# A minibinder for a flagellar rod protein

The target is a flagellar basal body rod protein from Desulfonauticus, part of the shaft that transmits rotation in the bacterial flagellum.

Target sequence: MTIYPSLSALESFSLIQEVSANNLANINTNEFKSSRADLETGPQDQGVVVSQIIEDNSPGALIPEISLKEENSQVEQELTYVESSNTDLIQELTTELITETNFSANAKVLQTYDSMVGTLLDLFA

The starting binder, 79 residues long: SEIDKIAERLIENISKLIGVLKRLKELPPEQAKLIRRIFEIYKRQLSKISDFVDDPETQEKIAKATEELDEVIKELEAQ

Predicted complex (target, then binder):
């Protein structure tokens, strides 16, 4: 049994979680464009690796904004629109659920290996 | 070790997100519910990786991050 495919998968899913956390951290950042990580299988079809990180350039919702401006020595209200973040909370939750499931599966492999190594080390300690 | 590096990455990302979300005064109830579920996922991830971390400093960071997650989850539930 080798643990390198499971370590690779944990690293990759932790990176996916990092991208998702960054999207979530910018949910109120105007004009923010979310990103996603694409996966591919690792060597010998074992584990997964992140192949690329792609920005989603779709538009965020337009939010009306009232601003004040001065014209002819008077303050006037102007209605403008700002583009909000295009982060989709349902999509991020879906990503996090999938990531947790795969993270847990690979962590169980390491837990089994660690239990076997720990037992041997205890006997010699 | 590789496990310790993975744990540090998770902790850093969770702490960053908590810091940002604390600055948000009010969230629509549907957004708060979704974010709360995401934080519960993070808490489960930290619990899983805690079993493999050998470094006592990293274990302490995991425990602190878990406590912070518990606090934020309770705050989101109160909304």
């Amino acid at each position: 049994m080798t643990i390198y495919p499971s370590l690779s998968a944990l690293e990759s899913f932790s990176l996916i979680q990092e991208v998702s956390a960054n999207n979530l951290a910018n949910i109120n950042t105007n004009e923010f464009k979310s990103s996603r990580a694409d996966l591919e299988t690792g060597p010998q079809d074992q584990g997964v690796v992140v192949s690329q990180i792609i920005e989603d350039n779709s538009p965020g919702a337009l939010i009306p904004e009232i601003s004040l401006k001065e014209e002819n020595s008077q303050v006037e209200q102007e209605l403008t629109y700002v583009e909000s973040s295009n982060t989709d909370l349902i999509q991020e939750l879906t990503t996090e659920l999938i990531t947790e499931t795969n993270f847990s599966a690979n962590a169980k492999v390491l837990q089994t290996y660690d239990s076997m190594v720990g037992t041997l080390l205890d006997l010699f300690a | 070790s590789e496990i310790d590096k993975i744990a540090e990455r998770l902790i850093e990302n969770i702490s960053k997100l908590i810091g940002v979300l604390k600055r948000l005064k009010e969230l629509p109830p549907e957004q708060a519910k979704l974010i709360r579920r995401i934080f519960e996922i993070y808490k489960r991830q930290l619990s899983k990786i805690s079993d493999f971390v050998d470094d006592p400093e990293t274990q302490e960071k995991i425990a602190k991050a878990t406590e912070e997650l518990d606090e934020v989850i309770k705050e989101l539930e109160a909304q």

The site is mostly helical, covering the target's Leu7 to Asn28 and Leu89 to Gln111, and the binder lays its first two helices against it. All structures and binding outcomes here are computed rather than measured. Each mutant is compared with the baseline, the best design so far, and edits always refer to the binder.

## The first helix and the target's Leu89 patch

Does the Ile3 to Met mutant bind the target less well than the starting design?

Prediction: No, it binds better. Ile3 rests against the target's Leu7, whereas Met3 settles on the target's Leu10, and binder Arg9 picks up the target's Leu15. Methionine's longer, flexible side chain may fit this nonpolar patch more easily. Met3 joins the baseline.

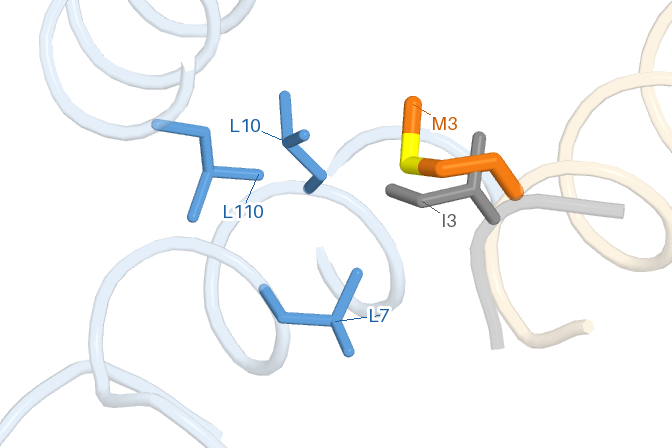
Ile3 to Met near the target's Leu7, Leu10 and Leu110, with the old side chain gray, the new one orange and target residues blue. Dashes in these pictures mark polar contacts in a single prediction; the text follows the consensus of the predictions, so the two can differ.

With Leu10 to Tyr, is binding tightened or loosened?

Prediction: Loosened, by the look of it. Binder Leu10 only grazes the target's Gln17, and the mutant cannot be placed on the target with confidence. A bulky ring may crowd the interface or disturb the binder's own packing. Leucine stays.

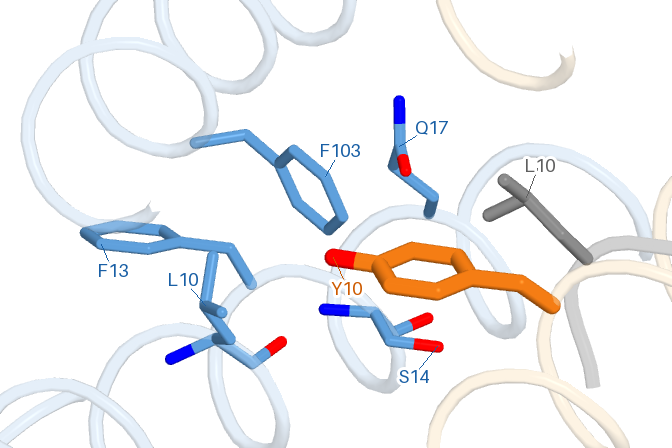
Leu10 to Tyr, laid onto the earlier pose, near the target's Phe13, Gln17 and Phe103.

How does Ile35 to Phe rate: helps, hurts or neutral?

Prediction: It hurts. Ile35 brushes the target's Leu89, while Phe35 finds no lasting contact, although binder Leu34 gains the target's Leu93. In this setting the ring seems to add bulk without finding a partner, and it is not kept.

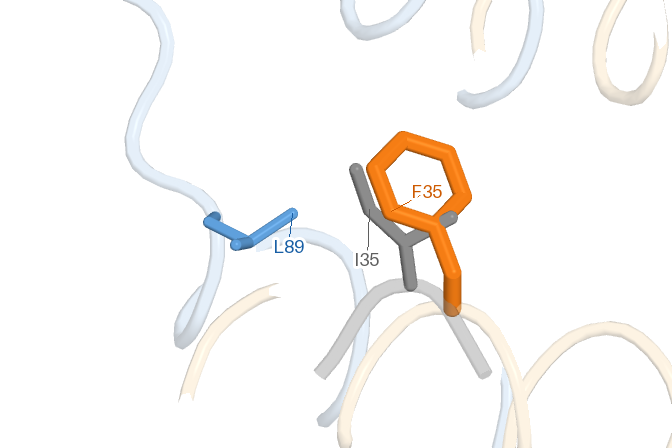
Ile35 to Phe beside the target's Leu89.

## The polar middle and the amino-terminal end

Does the mutant with Arg37 to Met and Tyr42 to His bind less well than the baseline?

Prediction: No, about as well. Met37 lies against the target's Leu93, as arginine does. Tyr42 leans on the target's Gln17 and Glu96 and hydrogen-bonds to Glu96, while His42 hydrogen-bonds to both. Each replacement plausibly does enough of the old job, and the baseline stands.

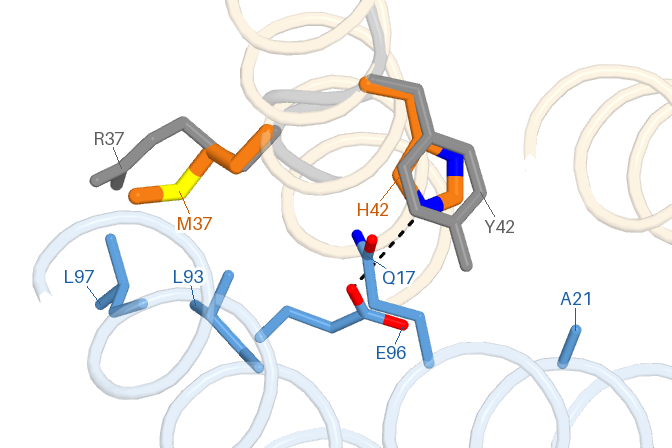
Arg37 to Met and Tyr42 to His near the target's Gln17, Leu93 and Glu96.

Does Met3 to Asp tighten or loosen binding?

Prediction: It appears to loosen it greatly. Met3 sits on the target's Leu10, but with aspartate no reliable binding arrangement emerges. A short, charged group is probably costly to pull out of water and place among leucines. Methionine remains.

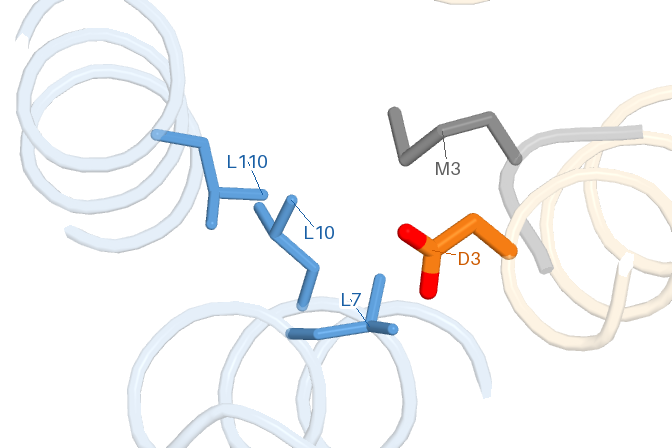
Met3 to Asp, laid onto the earlier pose, near the target's Leu7, Leu10 and Leu110.

Taken together, do Arg9 to Phe and Asn13 to His help, hurt or make no difference?

Prediction: They hurt. Arg9 lies along the target's Ser14 and Leu15 and forms a salt bridge with Glu18, while Asn13 touches the target's Glu18 and Ala21. The mutant's placement is uncertain. Phenylalanine cannot form that salt bridge, and histidine may be too large for its spot, but their effects cannot be separated. Both are dropped.

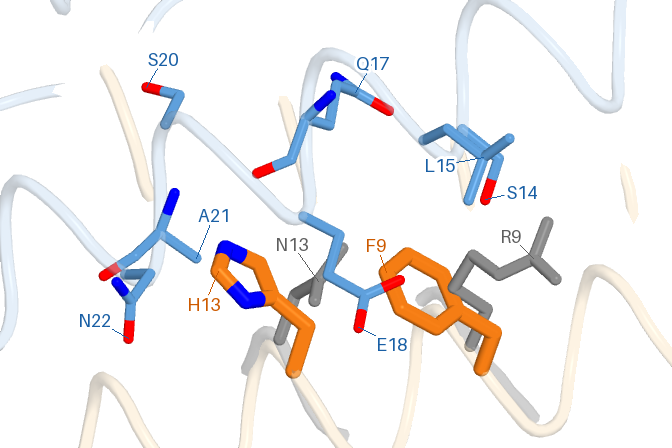
Arg9 to Phe and Asn13 to His, laid onto the earlier pose, near the target's Ser14, Glu18 and Ala21.

## Around the turn and the ends of the interface

Does the Arg23 to Asp mutant bind less well than the baseline?

Prediction: No, roughly as well. Arg23, late in the first helix, just reaches the target's Ala25, and Asp23 has no persistent partner. Binder Leu17 gains contact with Ala25, while Arg9 and Asn13 lose packing on the target's Glu18 and Ala21, respectively. Tolerating a charge reversal suggests a peripheral position. The baseline is unchanged.

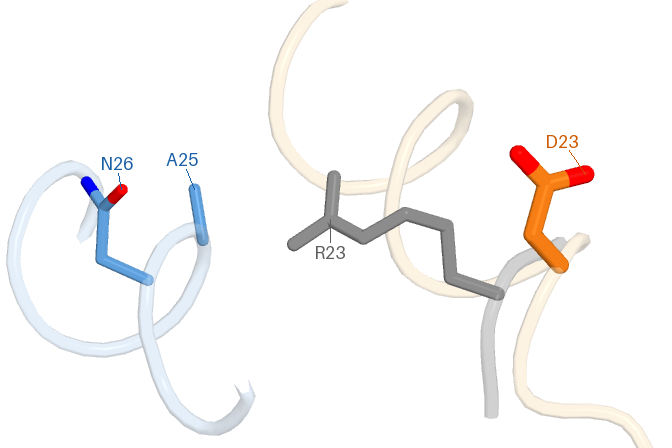
Arg23 to Asp near the target's Ala25 and Asn26.

With Arg23 to Ala and Lys48 to Leu, is binding tightened or loosened?

Prediction: Tightened a great deal, it seems. Ala23 gives up the faint contact with the target's Ala25. Leu48, in the second helix, packs against the target's Ser104, as lysine does. Binder Ile35 now rests on the target's Leu89, and Gln45 stops packing on the target's Glu100.

Leucine may cover the surface around Ser104 without the cost of partly burying a charge, and alanine favors a helix. Neither edit is tested alone, so they share the credit, and both enter the baseline.

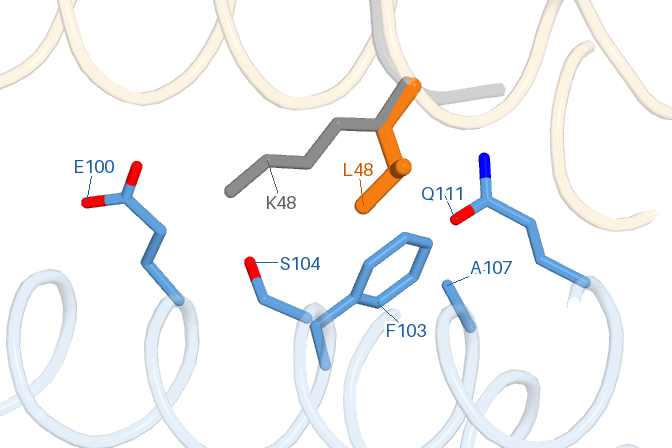
Lys48 to Leu near the target's Phe103, Ser104 and Ala107.

Is Leu24 to Ile helpful, harmful or neutral?

Prediction: About neutral. Binder Leu24, in the loop after the first helix, packs against the target's Asn28, which isoleucine only skims. Binder Met3 also loses the target's Leu110. These contacts seem to count for little, and leucine is retained.

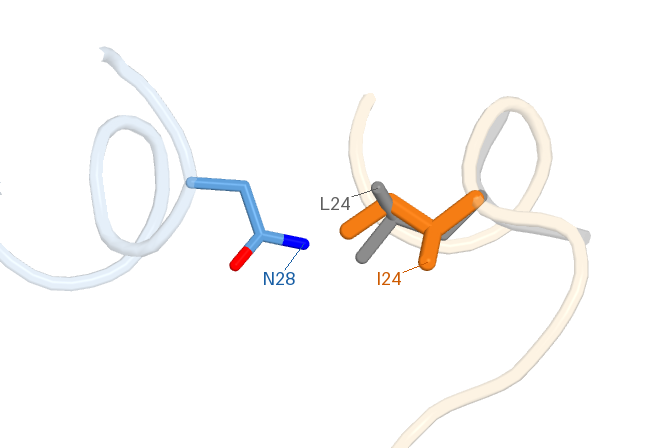
Leu24 to Ile beside the target's Asn28.

Does the mutant with Glu2 to Ile and Ile35 to Phe bind less well than the baseline?

Prediction: No, it binds better. Glu2 sits close to the like charge of the target's Glu11, whereas Ile2 removes that charge and packs on the target's Leu7. Phe35 keeps isoleucine's contact with the target's Leu89 and adds the target's Leu24. Binder Tyr42 gains packing on the target's Gln17.

Since Phe35 alone fares worse on an earlier baseline, relief of repulsion at position 2 is an appealing explanation. However, the ring now finds partners and may contribute too. Both edits are carried forward.

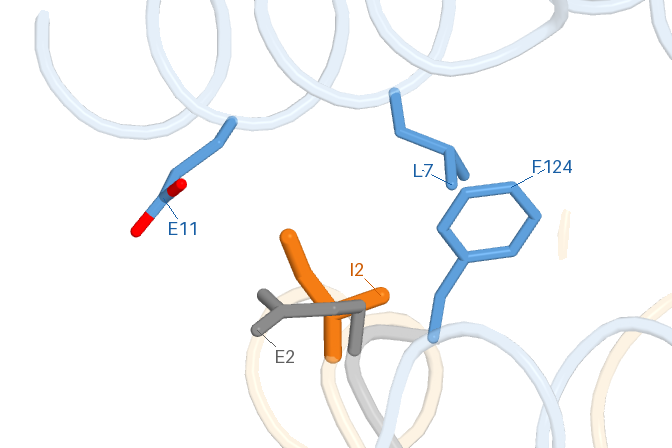
Glu2 to Ile near the target's Leu7, Glu11 and Phe124.

With Glu12 to Arg, is binding tightened or loosened?

Prediction: Seemingly neither. Neither side chain at this first-helix position keeps in touch with the target, so the charge probably faces water. Glu12 stays.

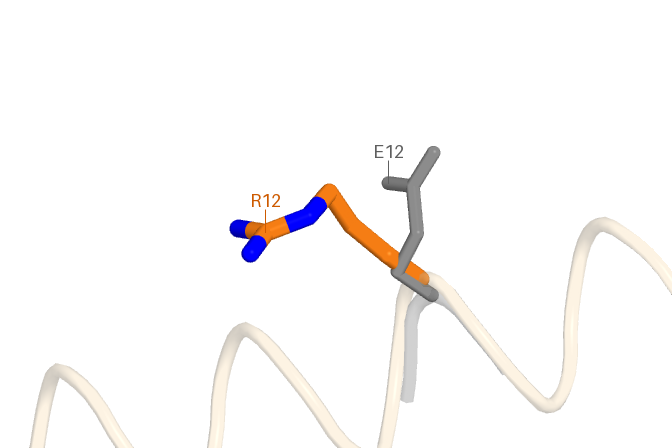
Glu12 to Arg, with no target residue close enough to be drawn.

## The second helix and the center of the site

How do Arg44 to Ala and Phe52 to His rate together: help, hurt or neutral?

Prediction: They hurt badly. Arg44 forms a salt bridge with the target's Glu100, which alanine hardly reaches. His52 keeps phenylalanine's contacts with the target's Leu110 and Gln111, and binder Met3 gains the target's Leu7. The lost charge pair, the more polar ring against leucine, or both could be responsible. Neither edit is kept.

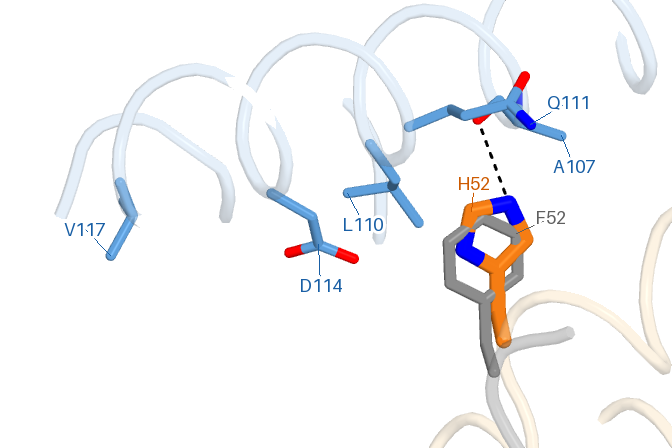
Phe52 to His near the target's Ala107, Leu110 and Gln111.

Does the Leu34 to Ala mutant bind less well than the baseline?

Prediction: No, it binds better. Both side chains touch the target's Leu89, and binder Ile38 loses contact with the target's Leu24, so the contacts do not explain the gain. Alanine may ease crowding next to Phe35 or steady the helix. Ala34 joins the baseline.

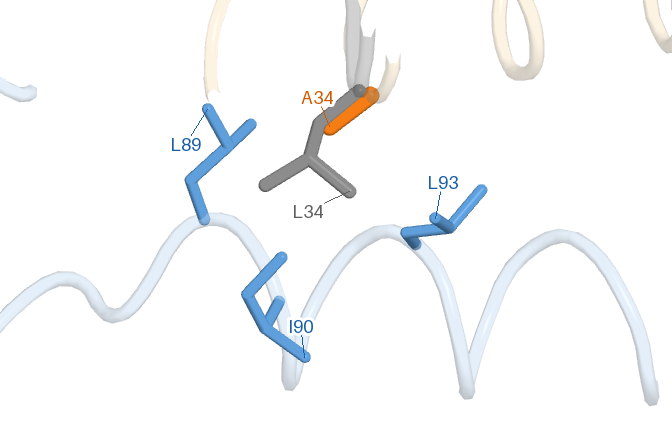
Leu34 to Ala near the target's Leu89, Ile90 and Leu93.

Do Phe35 to Gln and Ile41 to Arg tighten or loosen binding?

Prediction: They look to loosen it sharply. Gln35 loses phenylalanine's hold on the target's Leu89. Ile41 packs against the target's Glu96, Leu97 and Glu100, while Arg41 lets go of Glu96, keeps the others and forms a salt bridge with Glu100. Binder Gln45 also gains contact with Glu100. The new charge pair apparently cannot offset placing polar groups beside leucines, though either edit could dominate. Both are discarded.

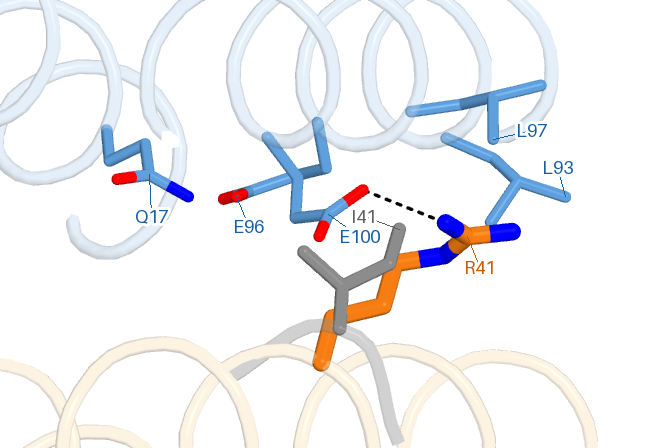
Ile41 to Arg near the target's Glu96, Leu97 and Glu100.

Does Ile38 to Phe help, hurt or leave things level?

Prediction: It hurts. Ile38 sits on the target's Leu93 and Glu96, and phenylalanine extends this to the target's Leu24, Leu89 and Glu92. Binder Tyr42 gains a hydrogen bond to Glu96 and Gln45 meets the target's Glu100, but Phe35 loses Leu89. The larger ring may displace its neighbor, so wider contact need not mean a better fit. Isoleucine stays.

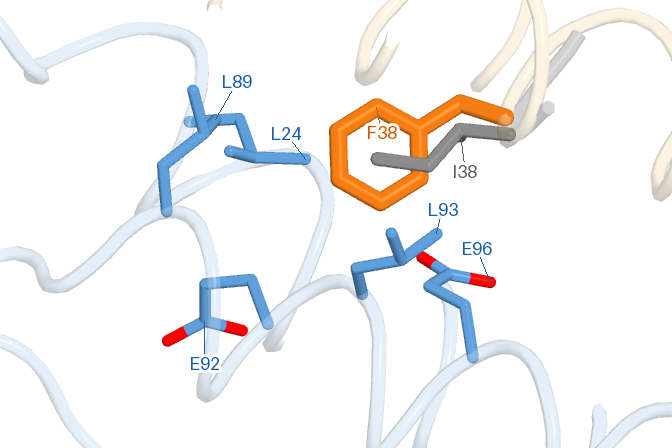
Ile38 to Phe among the target's Leu24, Leu89, Glu92, Leu93 and Glu96.

Does the Asn13 to Ser mutant bind less well than the baseline?

Prediction: No, much the same. Asn13 packs on the target's Glu18 and Ala21, while the smaller serine only brushes these and Gln17. Binder Tyr42 gains hydrogen bonds to the target's Glu96 and the backbone of Gln17, which may compensate. Asn13 is retained.

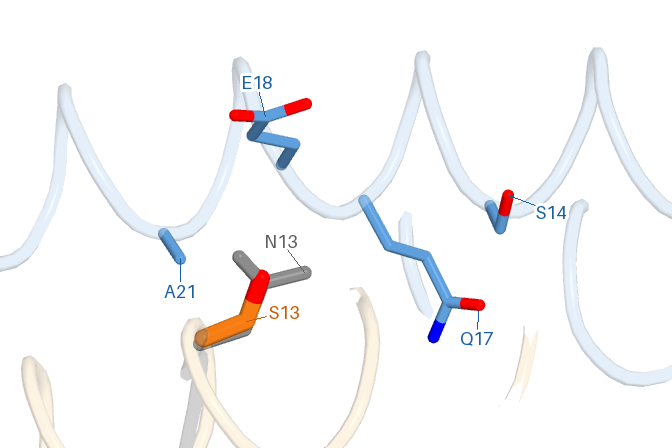
Asn13 to Ser near the target's Gln17, Glu18 and Ala21.

## What this target wants from a binder

The best design carries Ile2, Met3, Ala23, Ala34, Phe35 and Leu48. It is predicted to bind far better than the starting design, with a confidently modelled interface.

Its sequence: SIMDKIAERLIENISKLIGVLKALKELPPEQAKAFRRIFEIYKRQLSLISDFVDDPETQEKIAKATEELDEVIKELEAQ

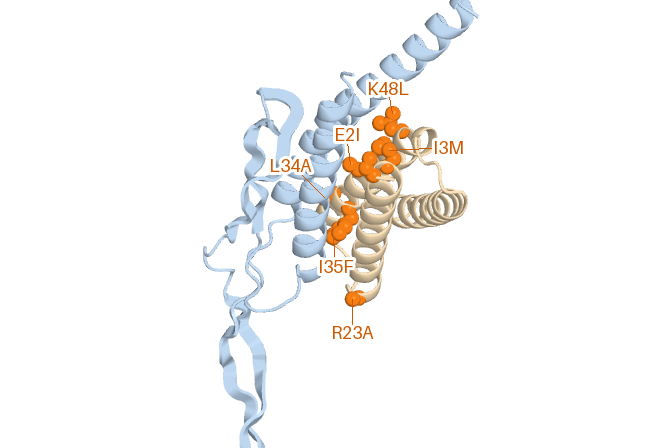
The whole final complex, with the target pale blue, the binder pale orange and side chains that differ from the start as orange spheres.

Along the first helix, the predictions favor nonpolar residues at binder positions 2 and 3, facing the target's Leu7, Leu10 and Leu110. Binder Ile6, never varied, continues this strip to the target's Phe103. They also favor keeping Arg9, which pairs with the target's Glu18, alongside a small polar residue at 13.

Along the second helix, they favor small Ala34 beside Phe35 at the target's Leu89, though that ring succeeds only in combination with other edits. Isoleucines at 38 and 41 cover the target's Leu93 and Leu97, and Arg44 pairs with its Glu100. Leu48 covers the target's Ser104 and Ala107, and Phe52 its Leu110. Support for several of these choices comes from paired edits, so their individual worth is uncertain.

Binder positions 12, 23, 24, 37 and 42 appear to tolerate the alternatives tried. The predictions weigh against acidic residues at the binder's amino-terminal tip, larger rings at 10 and 38, and polar replacements along the nonpolar face of the second helix, even when they add a salt bridge.